Mutational analysis of an antibody Fv against a DUF930 domain-containing protein

Target, a DUF930 domain-containing protein from Hyphomicrobiales: MEPNTRLEQICDFEAMKRIKQDTGKFADRAKSDITVRPQHKGHTLTVNGGAFRADGRWFELSFVCKGTPDHLHVTAFKYKIGKQIPQTKWSELGLWR

Starting Fv: VH: QVQLVQSGAEVKKPGSSVKVSCKASGGTYGAYRLSWVRQAPGQGLEWMGWIRSNSGITNYAQKFQGRVIITADESSNTAYMELNSLKSEDTAVYYCAKTDTDGWQDDDDDSEYENEIWGQGTMVTVSS VL: DIVLTQTPLSLPVSLGDQASISCRSSQSLLRDDGNTYLHWYLQKPGQSPKLLIYKVSNRVSGVPDRFSGSGSGTDFTLKISRVEAEDLGVYFCSQTVEGGPQTFGAGTKLELK

Backbone model:
């Protein structure tokens, strides 16, 4: 798997894990590229245009995620949950039920 | 300094509902987490649930699932707790507690613990 | 379903005494971030609860250094080195290890002999 793609996957999984831990809600999908392209710098991924789905609803998501050099493990993570994304915008943003 | 001001005491009949408000005064309109905790006379503290203000995400204690609705109105900086199907056992002081955040959850940032504030409490009495 | 058990439920003291309050959890309060999410609150008579100590041993700003917290795993202790009149009230331990449900111990009433 391409290293940047691998980092995106482990960071999305970390976001869903942290959201479950902190809110008790099962985030069953995360996307990092909804409105702003993810920014890779070395082993750090910055996402400012992401979203996650929980309980059939989508919410804005931002995070900063650092991985090990092999991009197999997350070493640092912080995130921000934003507003619920109105269903009227899902189609244009590539989001689904 | 930010204060939480809750609505006044209420006397209710069994089977009715109550809606308690909690308004932040002098604070920012930024993100926050707001919890509701109740205390029956002479008893300890019982967590009911919380809301994240801008996302509207809630989490309710299992005991209250289906009876409690927690909401927030960002435009008025006010949160609400509605408890339905009241019983005499619901007689308690109801507190709101708020932690302002910049919205970020960071393992190394303990600022949320330094700015936790509580409302004055709202007595709800449920009697025939 | 995390249960916090406080002992004692009532702790009579004289001013100037050392006081020690225990909290035991039914399961570990350690998260994978390395932090232990056990907190202590004080509720003075007629007042709302107030956070004193977070994550076992961290005093909130303005809390006197006569308050100290310790413990690990499932066993935790709050100590007051020299009790003052303003310290009287009910102390609660609380946990937030799973960031949804918050639970409280039953409380320990610190009161004069």
């Amino acid at each position: 798997m391409e290293p940047n793609t691998r980092l995106e996957q482990i960071c999305d999984f970390e976001a869903m894990k942290r959201i479950k831990q902190d809110t008790g809600k099962f985030a069953d999908r995360a996307k990092s590229d909804i409105t702003v392209r993810p920014q890779h710098k070395g082993h750090t991924l910055t996402v400012n245009g992401g979203a996650f789905r929980a309980d059939g609803r989508w919410f804005e998501l931002s995070f900063v995620c650092k991985g090990t050099p092999d991009h197999l493990h997350v070493t640092a993570f912080k995130y921000k949950i934003g507003k619920q994304i109105p269903q009227t915008k899902w189609s244009e943003l590539g989001l689904w039920r | 300094q930010v204060q939480l001001v809750q609505s006044g005491a209420e006397v209710k009949k069994p089977g009715s509902s109550v809606k308690v408000s909690c308004k932040a005064s002098g604070g920012t309109y930024g993100a926050y987490r707001l919890s509701w905790v109740r205390q029956a006379p002479g008893q300890g503290l019982e967590w009911m649930g919380w809301i994240r203000s801008n996302s509207g995400i809630t989490n309710y204690a299992q005991k209250f699932q289906g009876r409690v609705i927690i909401t927030a109105d960002e435009s008025s900086n006010t949160a609400y707790m509605e408890l339905n199907s009241l019983k005499s056992e619901d007689t308690a002081v109801y507190y709101c507690a708020k932690t302002d955040t910049d919205g970020w959850q960071d393992d190394d940032d303990d600022s949320e613990y330094e700015n936790e504030i509580w409302g004055q409490g709202t007595m709800v009495t449920v009697s025939s | 379903d995390i249960v916090l058990t406080q002992t004692p439920l009532s702790l009579p003291v004289s001013l100037g005494d050392q006081a020690s309050i225990s909290c035991r959890s039914s399961q570990s309060l350690l998260r994978d971030d390395g932090n232990t999410y056990l907190h202590w609150y004080l509720q003075k008579p007629g007042q709302s609860p107030k956070l004193l100590i977070y994550k076992v041993s961290n005093r909130v700003s303005g809390v006197p250094d006569r308050f100290s917290g310790s413990g690990s795993g499932t066993d935790f202790t709050l100590k007051i080195s020299r009790v003052e009149a303003e310290d009287l009230g009910v102390y609660f331990c609380s946990q937030t290890v799973e960031g949804g449900p918050q639970t409280f111990g039953a409380g320990t009433k610190l009161e004069l002999k």

The site comprised a target helix (Lys17 to Thr23), the following loop, and strands carrying Phe59 and Lys78 to Lys80. Heavy-chain (HC) CDR-H2 covered Thr23, Lys25 and Phe59, CDR-H3 lay against the Tyr79 strand, and the light chain (LC) met the helix. Binder residues are labelled HC or LC, and unlabelled residues belong to the target. Numbering is sequential along each chain. All structures and binding effects were computed, and none was measured.

1. After HC p.Gly103Asp + p.Asp107Glu in CDR-H3, the binder was predicted to hold the target more loosely than the parent (the best design so far). HC Glu107 kept the salt bridge to Arg18 and added packing, while HC Asp103, like the glycine, only grazed the strand. These contacts did not explain the decline.

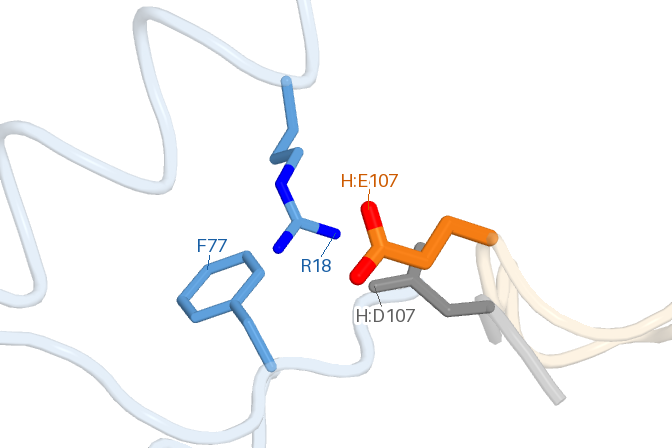
HC p.Asp107Glu near Arg18 and Phe77, with the old side chain gray, the new one orange and target residues blue. Each close-up shows one of several predicted models, with close polar atoms joined by dashes; a bond that most other predictions lack is treated as absent in the text.

2. The binder was altered by HC p.Trp104Tyr, and its modelled grip loosened. The tryptophan had spanned Ser62, Phe63 and Lys78 to Lys80. Tyrosine kept only the latter stretch, suggesting that this pose needed the reach of the larger ring.

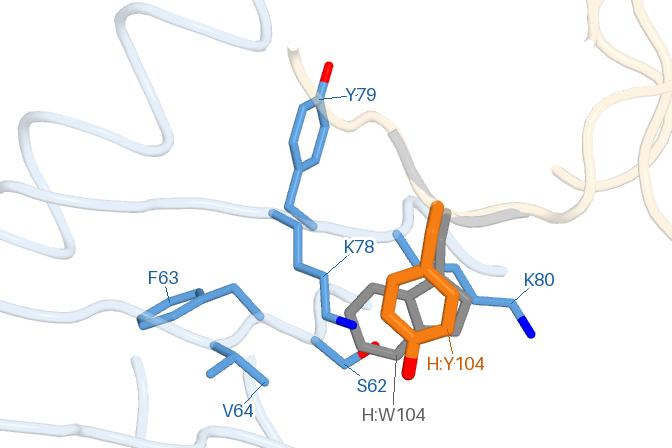
HC p.Trp104Tyr with Ser62 to Val64 and Lys78 to Lys80.

3. The model suggested that HC p.Arg52Leu + p.Gly103Glu enhanced recognition. In CDR-H2, HC Arg52 had packed against Thr23, whereas leucine merely brushed Thr23 and Ile81. HC Glu103 grazed Lys80. Elsewhere, framework HC Glu74 gained a salt bridge to Lys83, and HC Trp104 reached Val64. A more negative binder may have suited this lysine-rich surface, although neither mutation was isolated. This candidate became the parent.

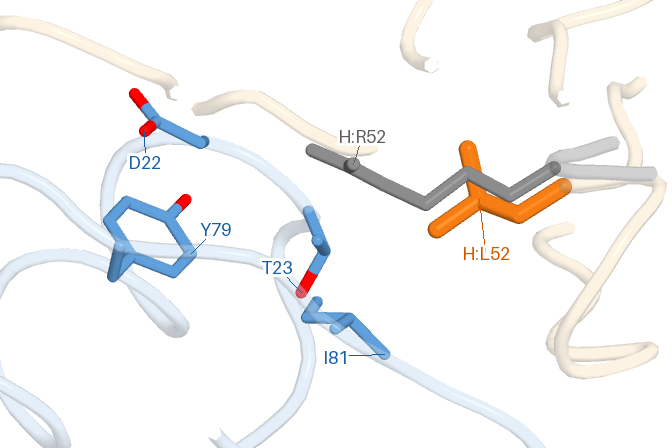
HC p.Arg52Leu with Asp22, Thr23, Tyr79 and Ile81.

4. For HC p.Ser55Gly in CDR-H2, the predicted effect was strongly unfavorable. The serine's packing on Phe59 gave way to a backbone hydrogen bond with Gly82. New contacts from HC Asn54 to Ile81 and HC Gln105 to Arg18 apparently could not offset the lost packing or glycine's flexibility.

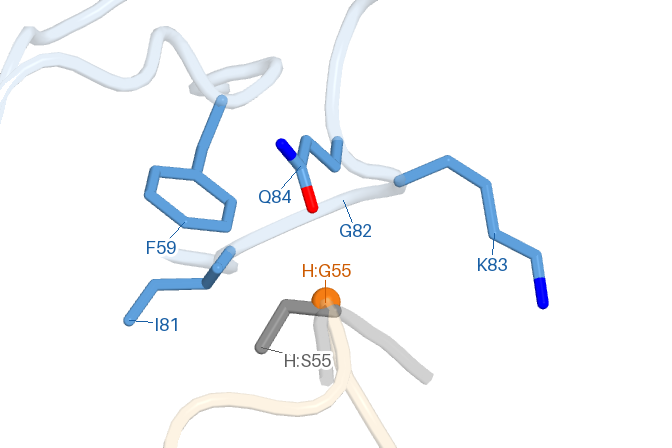
HC p.Ser55Gly with Phe59, Ile81 and Gly82.

5. Introducing HC p.Trp104Glu + LC p.Gly100Thr decreased the computed affinity. The tryptophan's broad packing shrank to a glancing contact with Lys78, and HC Gln105 lost its backbone hydrogen bond to Tyr79. In CDR-L3, LC Thr100 remained peripheral, near Thr23 and Gly24. Loss of the aromatic surface was the likelier cause, but was not tested alone.

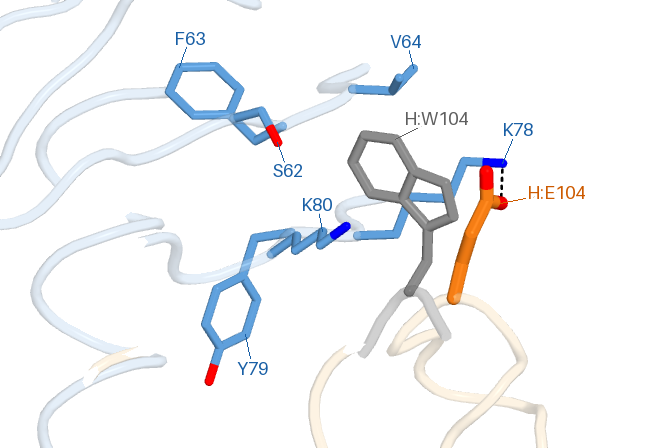
HC p.Trp104Glu with Ser62 to Val64 and Lys78 to Lys80.

6. If HC p.Asn54Tyr + LC p.Gly99Ser were introduced, binding was expected to weaken. HC Tyr54 lost the asparagine's hydrogen bond to Lys83. LC Ser99 kept the backbone bond to Gln21 and added contacts from Asp22 to Gly24, but LC Arg31 came close to Arg18. Either the lost bond or charge repulsion could have contributed.

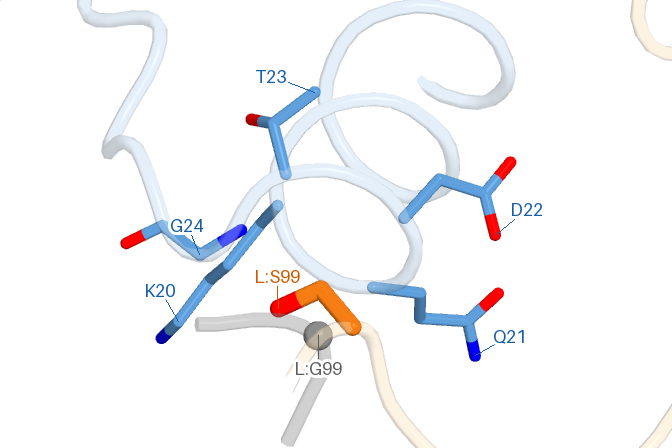
LC p.Gly99Ser with Lys20 to Gly24.

7. After HC p.Ile57Asp + p.Asp107Ser, the binder was predicted to hold on far more loosely than the parent. HC Ile57 had rested on Lys25 and Phe59, and HC Asp107 had paired with Arg18. The candidate could not be placed reliably, so its contacts were unknown, although a carboxylate would probably suit Phe59 poorly.

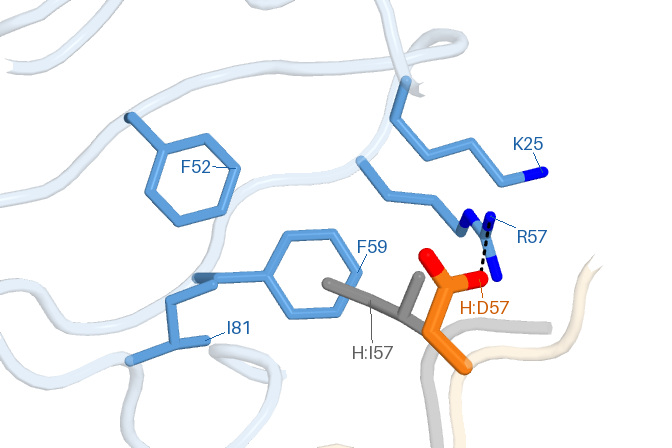
HC p.Ile57Asp with Lys25, Phe52 and Phe59.

8. The binder was altered by LC p.Gly99Asp, which loosened its predicted grip. A salt bridge and packing with Lys20 replaced the backbone hydrogen bond to Gln21. The main-chain fit may have mattered more than the new charge pair.

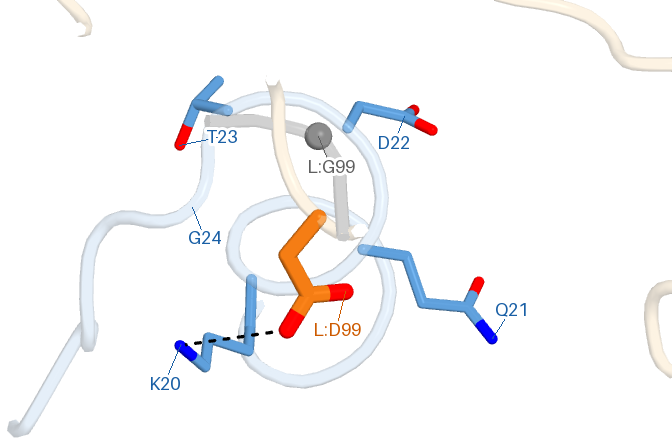
LC p.Gly99Asp with Lys20 to Gly24.

9. The model suggested that HC p.Gln105Ile had little effect on recognition. Like glutamine, isoleucine packed against Tyr79 and bonded to it backbone to backbone, so the side-chain amide appeared dispensable. The parent was retained.

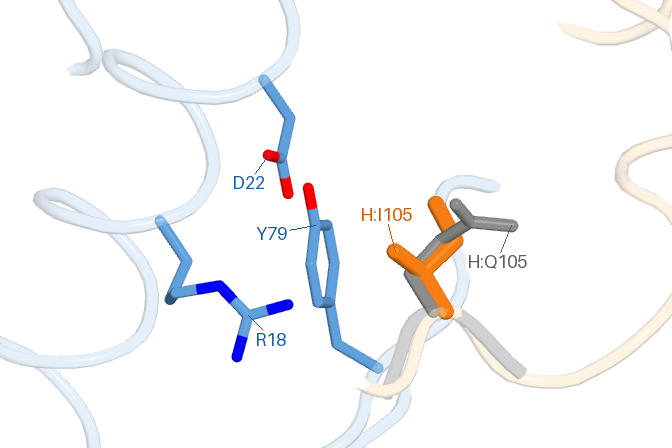
HC p.Gln105Ile with Arg18, Asp22 and Tyr79.

10. For HC p.Gln105Gly, the computed effect was favorable. Glycine gave up the Tyr79 contacts and only skimmed Arg18, Phe77 and Lys78. HC Trp104 took over the backbone bond to Tyr79, leaving Ser62, Phe63 and Val64 to pack against Asp22. Removing the side chain probably let CDR-H3 settle differently between helix and strand. This candidate became the parent.

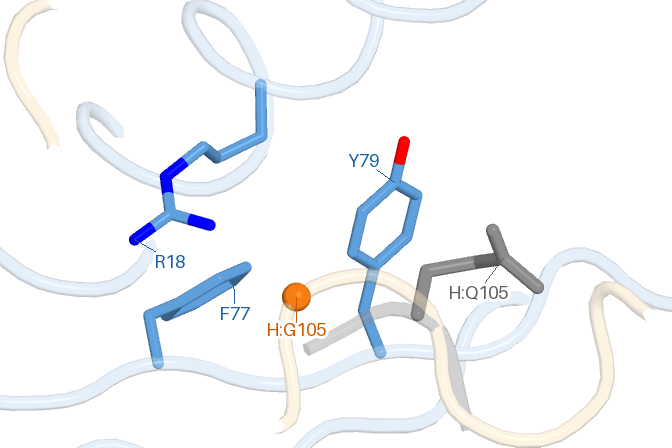
HC p.Gln105Gly with Arg18, Phe77 and Tyr79.

11. Introducing HC p.Asp102Ala + p.Gly105Leu decreased the predicted affinity. Alanine removed a salt bridge to Lys80, although HC Glu103 formed one instead. HC Leu105 reclaimed the Tyr79 backbone bond, and HC Trp104 returned from Asp22 to Ser62 and Phe63. This reversal plausibly contributed, but could not be separated from the lost charge.

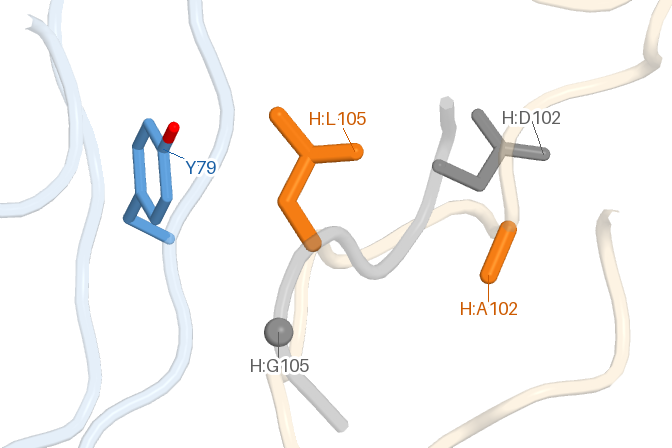
HC p.Asp102Ala + p.Gly105Leu near Tyr79, with the old binder laid onto the new pose.

12. If HC p.Thr101Val was introduced into CDR-H3, binding was expected to weaken greatly. Threonine had lightly touched Tyr79 and Lys80, and valine made no persistent contact. HC Trp104 shifted from Asp22 to Phe63. Because valine resembles threonine in shape, the hydroxyl may have supported the loop's conformation.

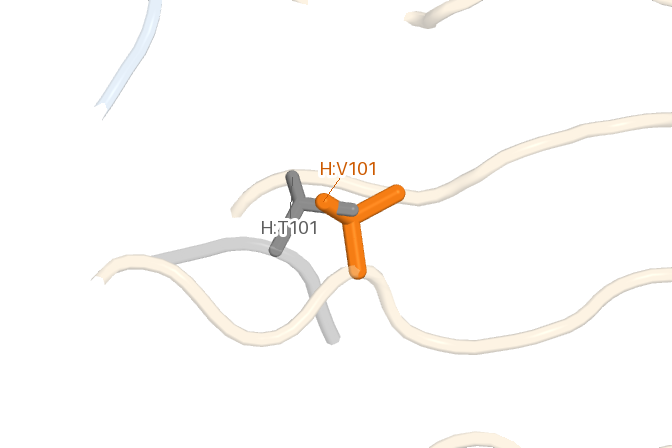
HC p.Thr101Val, with no target residue close enough to draw.

13. After HC p.Ser55His, the modelled hold was far looser than the parent's. Serine had sat against Phe59, and no dependable pose emerged with histidine. Poor accommodation of the ring was possible, but there were no contacts to confirm it.

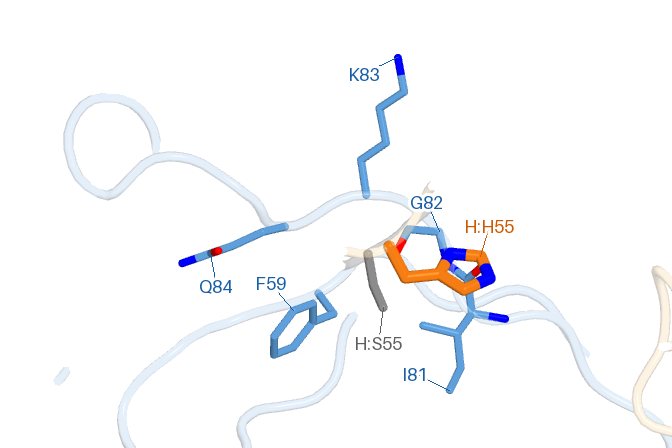
HC p.Ser55His with Phe59 and Ile81 to Gln84.

14. The binder was altered by HC p.Ala31Asp + p.Trp104Tyr, and its predicted grip stayed about the same. In CDR-H1, HC Asp31 lost a faint contact with Lys80. HC Tyr104 kept the Asp22 and Tyr79 contacts, including the backbone bond, and exchanged Thr23 for Ile81, while HC Asn54 bonded to Lys83. The rearranged loop seemed to tolerate a smaller ring, although compensation between the mutations remained possible. The parent was retained.

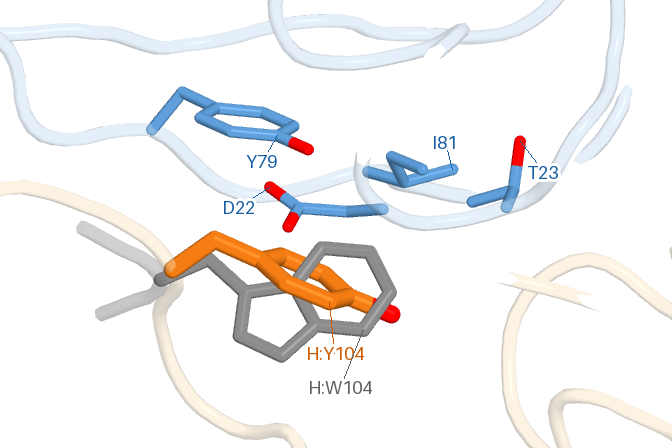
HC p.Trp104Tyr with Asp22, Thr23, Tyr79 and Ile81.

15. The model suggested that HC p.Arg33Trp in CDR-H1 severely hindered recognition. Arginine had donated a hydrogen bond to the Asp22 backbone. Tryptophan instead lay against Thr23, and HC Leu52 against Ile81. This packing apparently could not replace the directed polar contact.

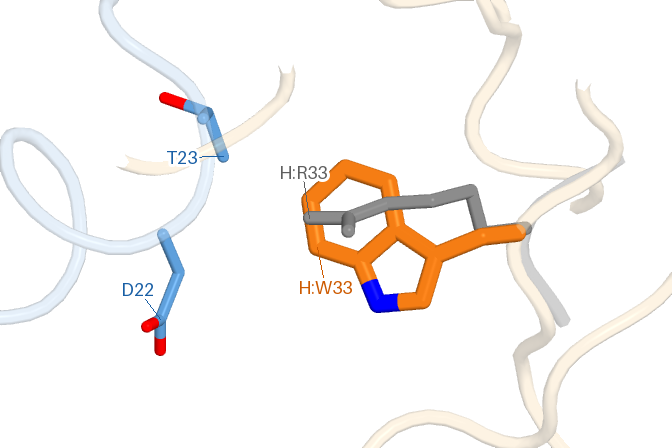
HC p.Arg33Trp with Asp22 and Thr23.

16. For LC p.Pro101Ile, the predicted effect was favorable. Neither residue contacted the target consistently, but new backbone hydrogen bonds joined LC Gly99 to Gly24 and LC Gly100 to Gln21. Releasing the proline's constraint may have let CDR-L3 fit the end of the helix. This candidate became the parent.

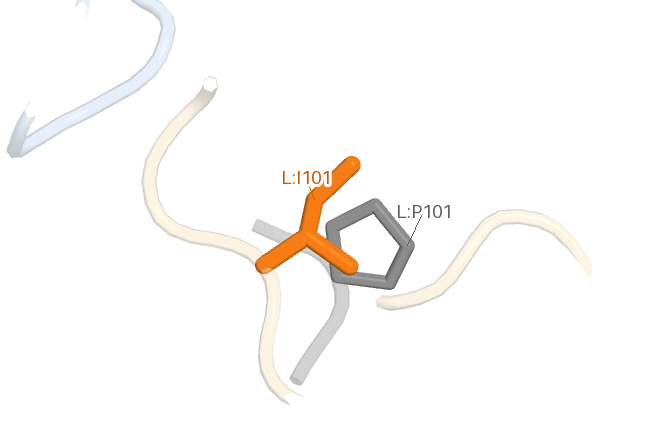
LC p.Pro101Ile, with no target residue close enough to draw.

17. Introducing HC p.Ser55His into this parent sharply decreased the computed affinity. Histidine left Phe59, lay against Ile81 and Gly82, and bonded to the Gly82 backbone. Packing of HC Ala31 on Lys80 and HC Asn54 on Gly82 disappeared, as did the salt bridge from HC Glu103 to Lys78. The ring's bulk probably displaced the surrounding loops.

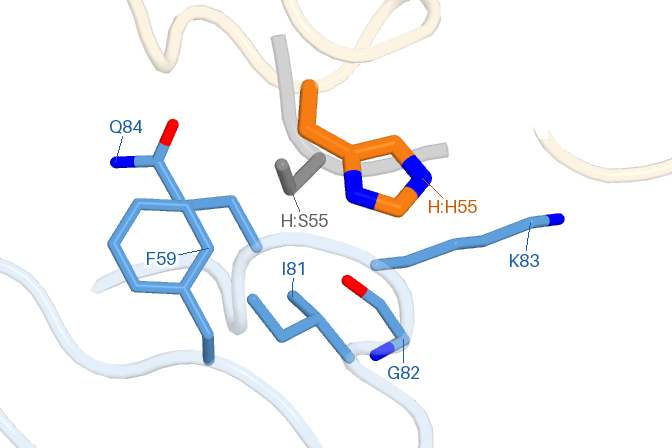
HC p.Ser55His with Phe59, Ile81 and Gly82.

18. If HC p.Ile57Thr + p.Asp106His were introduced, binding was expected to weaken greatly. HC Thr57 kept Lys25 but lost Phe59, and HC His106 touched Lys78 without the former salt bridge. LC Asp33 paired with Arg18, which also neared the like-charged LC Arg31. Lost hydrophobic packing and lost charge pairing were both plausible causes.

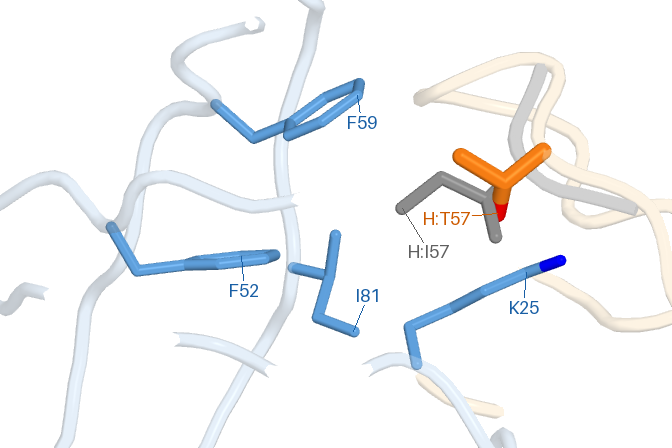
HC p.Ile57Thr with Lys25, Phe52, Phe59 and Ile81.

Candidate 16 was the best overall. It carried HC p.Arg52Leu + p.Gly103Glu + p.Gln105Gly + LC p.Pro101Ile and was predicted to bind far better than the starting Fv.

Final Fv: VH: QVQLVQSGAEVKKPGSSVKVSCKASGGTYGAYRLSWVRQAPGQGLEWMGWILSNSGITNYAQKFQGRVIITADESSNTAYMELNSLKSEDTAVYYCAKTDTDEWGDDDDDSEYENEIWGQGTMVTVSS VL: DIVLTQTPLSLPVSLGDQASISCRSSQSLLRDDGNTYLHWYLQKPGQSPKLLIYKVSNRVSGVPDRFSGSGSGTDFTLKISRVEAEDLGVYFCSQTVEGGIQTFGAGTKLELK

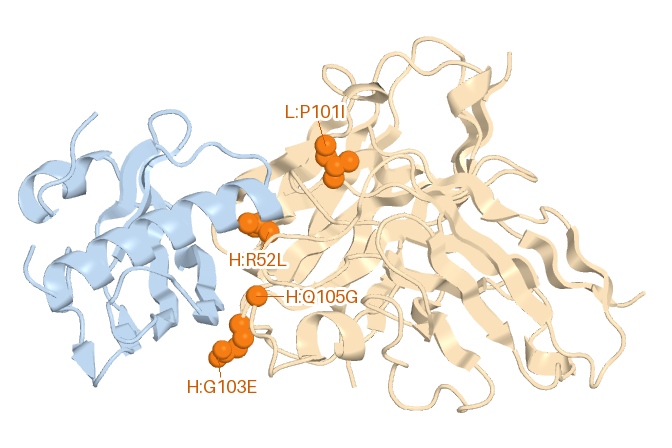
The final complex, with the target pale blue, the binder pale orange and side chains that differ from the start as orange spheres.

The predictions favored an aromatic residue at HC 104 against Asp22 and Tyr79, supported by HC Gly105 and HC Thr101. Acidic side chains at HC 74, 102, 103 and 106 complemented Lys78, Lys80 and Lys83. Phe59 was best met by a small serine at HC 55 and a hydrophobic isoleucine at HC 57. Along the helix, the favored design used HC Arg33 and LC Arg31 at Asp22, LC Asp32 at Lys17, and backbone bonds from LC Gly99 and LC Gly100, with isoleucine preferred to proline at LC 101. The predictions argued against glycine or histidine at HC 55, tryptophan at HC 33, valine at HC 101 and aspartate at LC 99. Less certainly, because they came from paired mutations, they also disfavored polar residues at HC 57 and removal of the CDR-H3 acids.